Biochemist: A tryptophan sits beside an arginine in a loop of our target, probable maleylacetoacetate isomerase 2 from Drosophila melanogaster.

The target reads: MSTNLCPNASSSDIQPILYSYWRSSCSWRVRIAMNLKEIPYDIKPISLIKSGGEQHCNEYREVNPMEQVPALQIDGHTLIESVAIMHYLEETRPQRPLLPQDVHKRAKVREIVEIICSGIQPLQNLIVLIHVGEEKKKEWAQHWITRGFRAVEKALSTSAGKYCVGDEISMADCCLVPQVFNARRFHVDLRPYPIILRIDRELESNPAFRAAHPSNQPDCPPELPNK

The starting 72-residue minibinder reads: DLKERLEIAIFYAMEDVSFYFDAYGQEELKRKYHNKIEDVRAKALRTGDFKYYIKELDKAMEEFEREFKKLQ

Backbone model:
């Protein structure tokens, strides 16, 4: 790995800014990852409701041309796509790793991440649910979450220790917790997935995960019990 | 496309209303605000005035936030 002086040293001293919507699953993944790595950052809330979606305004389109959250301003760069952001953080802030050193365990982390982030969550993206229609969207979401969780549970049956892969929190855990929340939103029966449920419950009390929870974000509407 | 923007905002508004009122077991208030938001969608589609009804959605959500605050 080449060691280079940062061409803009003052930008590496500027606190990162995470453009986030409090209930966005993808924003939540990045909040968890940054908290676990103990990277201080500011939240810049982007309402997906106000003014027909603030992500569509001209100012935000310059930040993220996909007009989506999350986007992360860090190290003089603007990064988009939650999984790409987490890998950037892994490569630039390695002291608190979210990928294991063992290549086989690392592959298992990536498999679980891809099942969730490529195989489950995108099928509940807003564009898809609008196209499916109001009458069918719950059954649609339940179907794909159930299919995906069956695969995740099977993978966890061989990979899991305390967490998704062994006893160290990984990128897979950062993706699992928001997906379990989304599964509950669509009223998926989670009883068939005891390993998923155990890991979700185990991570509930973790300070990094608690601080990242939607209810603890500055743009969560006021007065939920105990912010 | 203002129509698409309104539909996206409505989706998130419906989910926020559900998230809040499910957490407090408030099915009647959830239904009330789901109905108000659906009315915004219906009127927007009927009139084609999506710019106006984007603002009407904002008003419905402000009312929702005020009413939820009263539960505290």
């Amino acid at each position: 790995m080449s060691t280079n002086l940062c061409p803009n040293a003052s930008s590496s001293d500027i606190q990162p800014i995470l453009y986030s919507y409090w209930r966005s699953s993808c924003s939540w993944r990045v909040r968890i990852a940054m908290n676990l790595k103990e990277i201080p950052y500011d939240i810049k809330p982007i309402s997906l409701i106000k003014s027909g979606g603030e992500q569509h305004c001209n100012e935000y389109r310059e930040v993220n041309p996909m007009e989506q959250v999350p986007a992360l301003q860090i190290d003089g760069h603007t990064l988009i796509e939650s999984v790409a952001i987490m890998h950037y953080l892994e490569e630039t802030r390695p002291q608190r790793p979210l990928l294991p050193q063992d290549v086989h365990k690392r592959a298992k982390v990536r498999e679980i991440v891809e099942i969730i982030c490529s195989g489950i969550q995108p099928l509940q993206n807003l564009i898809v649910l609008i196209h499916v229609g109001e009458e069918k969207k719950k059954e649609w979401a339940q179907h794909w979450i159930t299919r995906g969780f069956r695969a995740v549970e099977k993978a966890l049956s061989t990979s899991a220790g305390k967490y998704c892969v062994g006893d160290e929190i990984s990128m897979a855990d950062c993706c699992l917790v928001p997906q379990v929340f989304n599964a509950r939103r669509f009223h998926v029966d989670l009883r068939p997935y005891p390993i998923i449920l155990r890991i979700d419950r185990e991570l509930e009390s973790n300070p990094a995960f608690r601080a990242a929870h939607p209810s603890n974000q500055p743009d969560c509407p006021p007065e939920l019990p105990n912010k | 496309d203002l129509k698409e923007r309104l539909e996206i905002a409505i989706f998130y508004a419906m989910e926020d209303v559900s998230f809040y009122f499910d957490a407090y077991g408030q099915e009647e208030l959830k239904r009330k605000y789901h109905n108000k938001i659906e009315d915004v969608r219906a009127k927007a589609l009927r009139t084609g005035d999506f710019k106006y009804y984007i603002k009407e959605l904002d008003k419905a959500m402000e009312e929702f936030e005020r009413e939820f605050k009263k539960l505290q």

How are its variants judged?

Structural biologist: All structures and outcomes come from comparing computer-predicted interfaces, and none is measured.

Biochemist: What does D16V do in the binder's first helix?

Structural biologist: The start has no reliable placement, so D16's partners are unknown. The variant ranks higher and becomes the baseline. V16 grazes target Y21, W22 and I49, a greasy patch that probably accepts valine more readily than a charge.

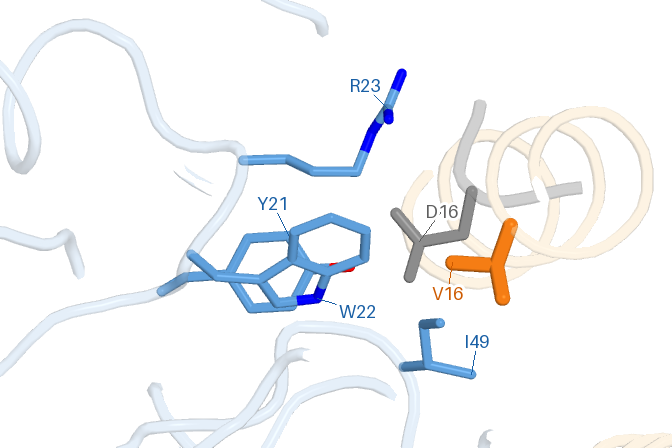
D16V near target Y21, W22 and I49, with the old side chain gray, the new orange and target residues blue. Only one of the repeated predictions is pictured each time, with dashes for its possible hydrogen bonds; the discussion ignores those that don't recur across predictions.

Biochemist: And R5N with F64V?

Structural biologist: R5 hydrogen-bonds to the target backbone at S51 and G52 and leans on H56; F64, in helix 3, has no steady partner. Computed binding goes up slightly, and both are kept. N5 hydrogen-bonds to target H56 while V64 stays unengaged, but either could be responsible.

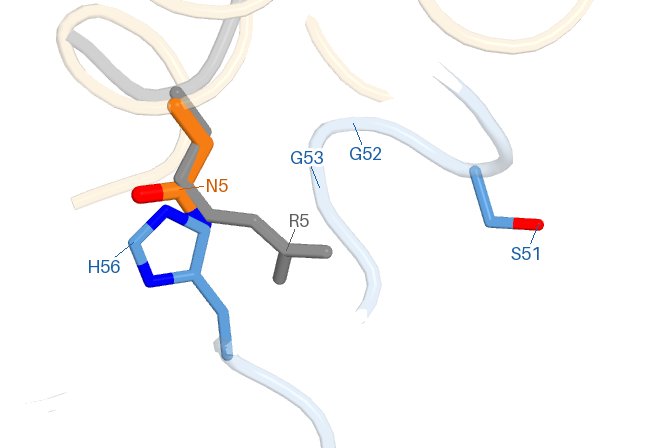
R5N beside target S51, G52 and H56.

Biochemist: What about E15V with R41N?

Structural biologist: E15 in helix 1 forms salt bridges with target R23 and R185, and R41 in helix 2 with target E134. The pair is predicted to be severely damaging and is dropped. The binder no longer docks convincingly, plausibly because neutral side chains cannot make those bridges.

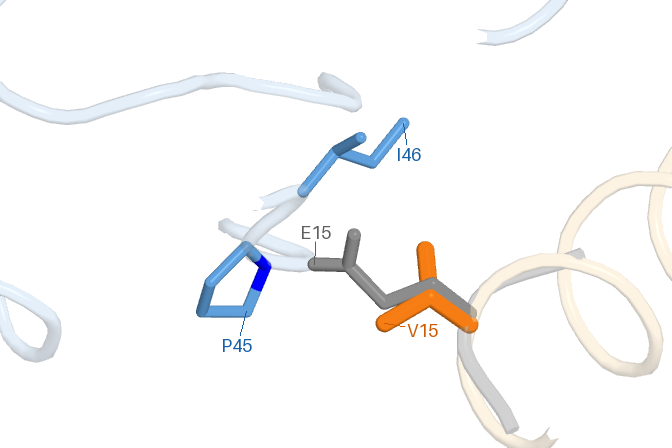
E15V, with the old binder laid onto the new pose, near target P45 and I46.

Biochemist: And E15N with Y20L?

Structural biologist: E15 holds those two arginines, and Y20 in helix 1 rests on target P221. This ranks lower, so the baseline stays. L20 still meets P221, whereas N15 merely touches R185, which points to the lost charge as the likelier cause.

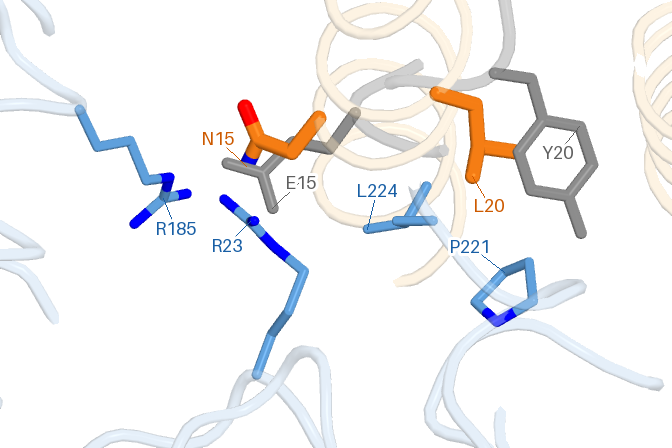
E15N and Y20L with target R23, R185, P221 and L224.

Biochemist: How do F19M and I54T fare?

Structural biologist: F19 in helix 1 lies against target W22 and C220, and I54 in helix 3 against target S51 and G52. The modelled interaction gets weaker, and neither is kept. M19 trades C220 for R23, and T54 retains only S51. Losing either the ring or isoleucine's nonpolar bulk could loosen the fit.

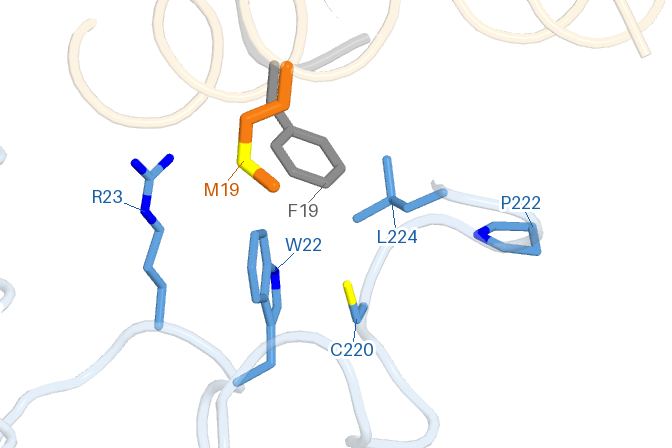
F19M among target W22, R23 and C220.

Biochemist: What happens with E4W and E15Y?

Structural biologist: E4, early in helix 1, brushes target I127 and I130, while E15 bridges the arginines. Computed binding goes down sharply, and both are discarded. No dependable pose emerges. Every variant removing E15 ranks lower, suggesting its charge matters, though each carries a second replacement.

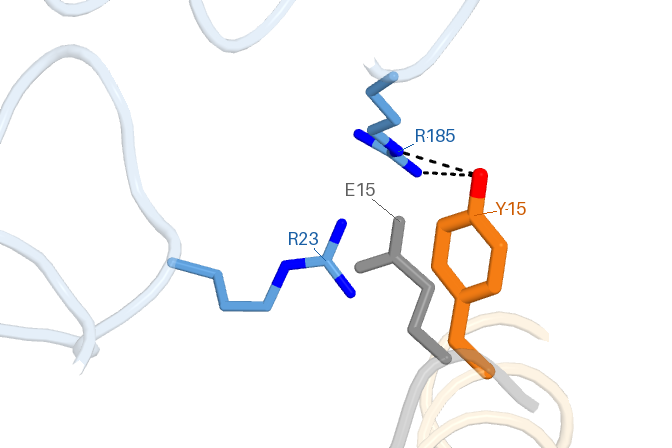
E15Y with target R23 and R185.

Biochemist: And A9L alone?

Structural biologist: A9 in helix 1 nestles against target I49 and G52. Leucine is predicted to weaken binding greatly, so alanine stays. The placement becomes uncertain, probably because leucine cannot fit so close to that loop.

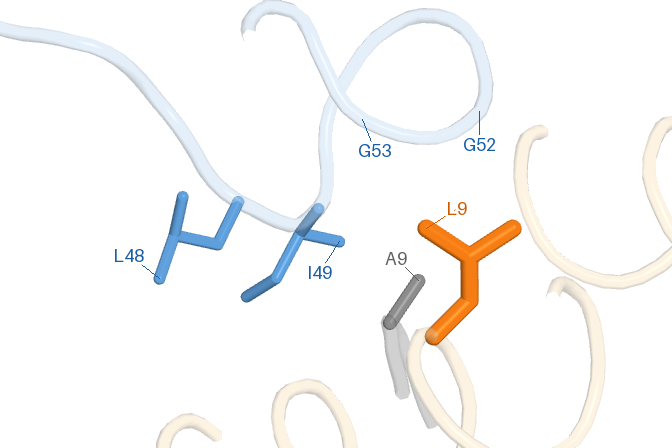
A9L beside target I49 and G52.

Biochemist: What about N5R with F68A?

Structural biologist: N5 hydrogen-bonds to target H56, and F68 in helix 3 touches target P221. The pair is predicted to be advantageous and joins the baseline. R5 regains its bonds to the target backbone at S51 and G52; A68 has no stable contact. Those bonds may help, but the earlier variant removing arginine also edged upward, so the credit is unclear.

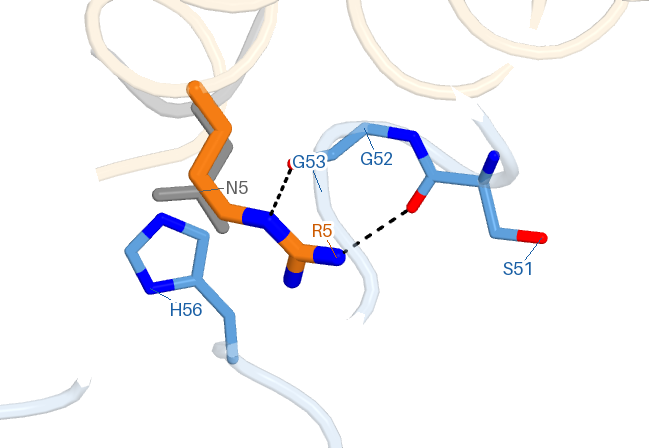
N5R with target S51, G52 and H56.

Biochemist: And Y12E?

Structural biologist: Y12, midway along helix 1, contacts target Y21, L48, I49 and L126. The modelled interaction gets stronger, and E12 carries forward. It hydrogen-bonds to target Y21 and forms a salt bridge with R23, which likely outweighs the lost aromatic packing.

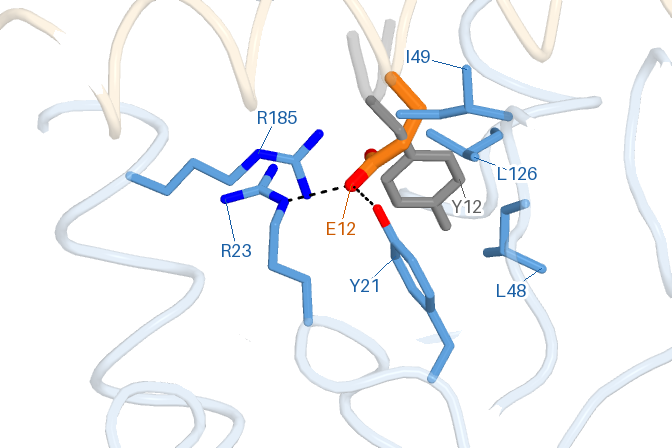
Y12E among target Y21, R23, I49 and L126.

Biochemist: What do I8L and Y24M do?

Structural biologist: Both are in helix 1, where I8 meets target L126 and I127, and Y24 hydrogen-bonds to the backbone of target E223. They are predicted to be tolerated, without gain, so the baseline stands. L8 adds target I130, while M24 gives up the bond and touches target L224. Gains and losses may cancel.

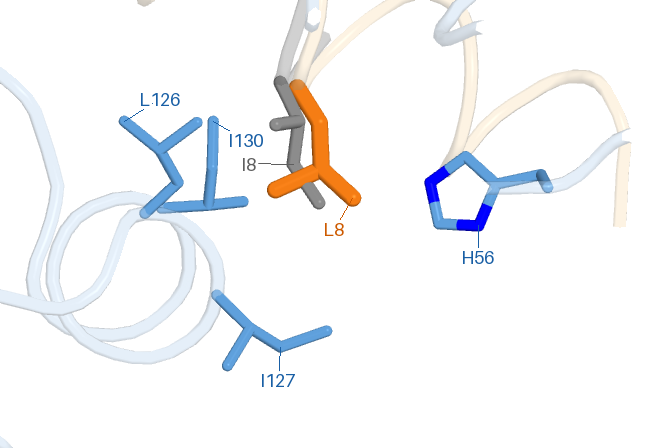
I8L against target L126, I127 and I130.

Biochemist: And F11M with M61Y?

Structural biologist: F11 in helix 1 sits against target L126, L129, I130 and K137, and M61 in helix 3 against target I49. Computed binding goes up, and both are adopted. M11 keeps the same partners, perhaps fitting them more flexibly. Y61 adds target K50, which also gains a salt bridge with binder E65.

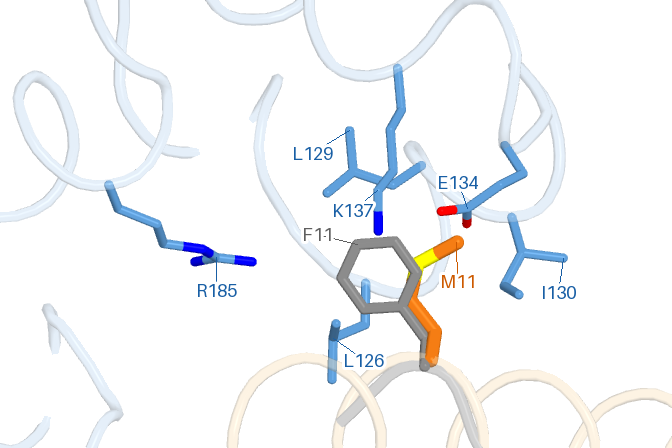
F11M among target L126, L129, I130 and K137.

Biochemist: What if Y61M reverses one of those?

Structural biologist: Y61 touches target I49 and K50. The ranking is essentially unchanged, and Y61 stays. M61 meets only I49, and the bridge from binder E65 disappears. Those K50 contacts therefore look dispensable, and F11M probably supplied the previous gain.

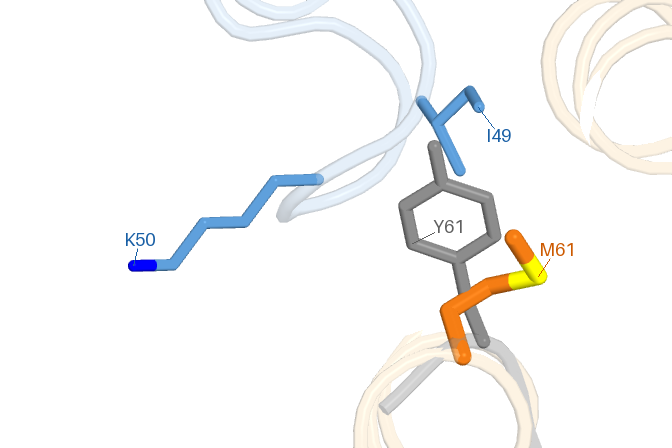
Y61M beside target I49 and K50.

Biochemist: And E7L?

Structural biologist: E7 in helix 1 only skims target I130. Predicted binding holds about level, so glutamate remains. L7 settles onto I130, but binder E15 loses its bridge to target R185, possibly offsetting that.

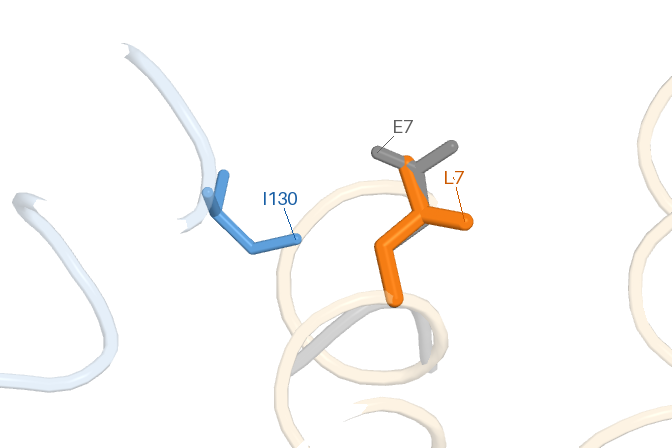
E7L next to target I130.

Biochemist: How about E4M with Y20V?

Structural biologist: E4 now touches target I127 and hydrogen-bonds to H131, while Y20 contacts target W22, P221 and P222. The pair is predicted to strengthen binding and is kept. M4 lies on target I130, V20 retains both prolines, and binder Y24 gains target L224. Nonpolar side chains may suit both patches, though neither replacement is isolated.

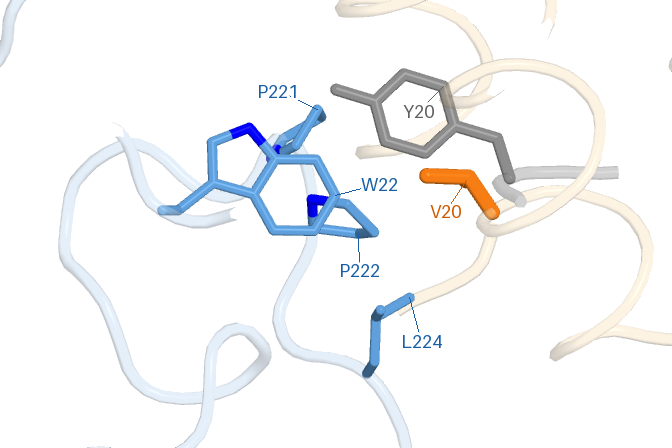
Y20V near target W22, P221 and P222.

Biochemist: And A9S with V16W?

Structural biologist: A9 abuts target I49 and G52, and V16 touches target W22. The variant ranks lower and is set aside. S9 hydrogen-bonds to the target backbone at I49, G52 and G53, and W16 reaches target W22, I49 and P221. These added contacts don't explain the decline, though extra bulk might displace helix 3, which loses some contact with target K50.

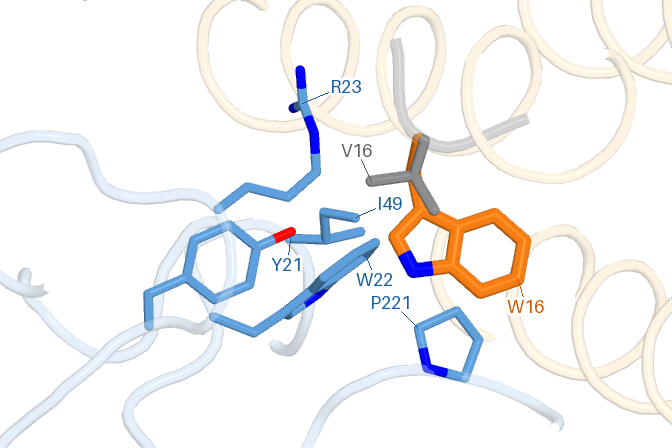
V16W among target W22, I49 and P221.

Biochemist: Which design ranks highest overall?

Structural biologist: The one carrying E4M, F11M, Y12E, D16V, Y20V, M61Y, F64V and F68A. It ranks far above the start, with a confidently predicted interface.

Its sequence is: DLKMRLEIAIMEAMEVVSFVFDAYGQEELKRKYHNKIEDVRAKALRTGDFKYYIKELDKAYEEVEREAKKLQ

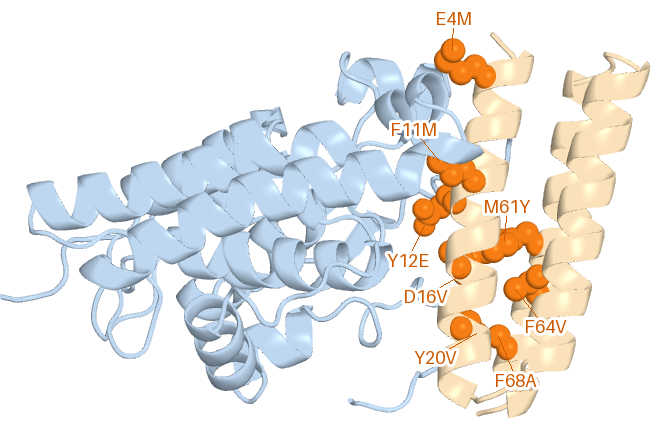
The final complex, with the target pale blue, the binder pale orange and side chains differing from the start as orange spheres.

Biochemist: So what does this target want from a binder?

Structural biologist: The predictions favor a first helix with an acidic center: E12 facing target Y21 and R23, and E15 between target R23 and R185. Around it they favor nonpolar side chains, with M4, I8 and M11 along the target helix bearing L126 and I130, V16 and F19 on target W22, and V20 on the prolines. Binder R5 and Y24 reach target backbone at either end, while helix 3 covers the loop around target K50, accepting methionine or tyrosine at binder position 61.

They favor a tiny side chain at binder position 9 and argue against leucine there or aspartate at 16. Less certainly, because the replacements came in pairs, they also warn against removing the charge at 15, losing the ring at 19 or placing tryptophan at 16.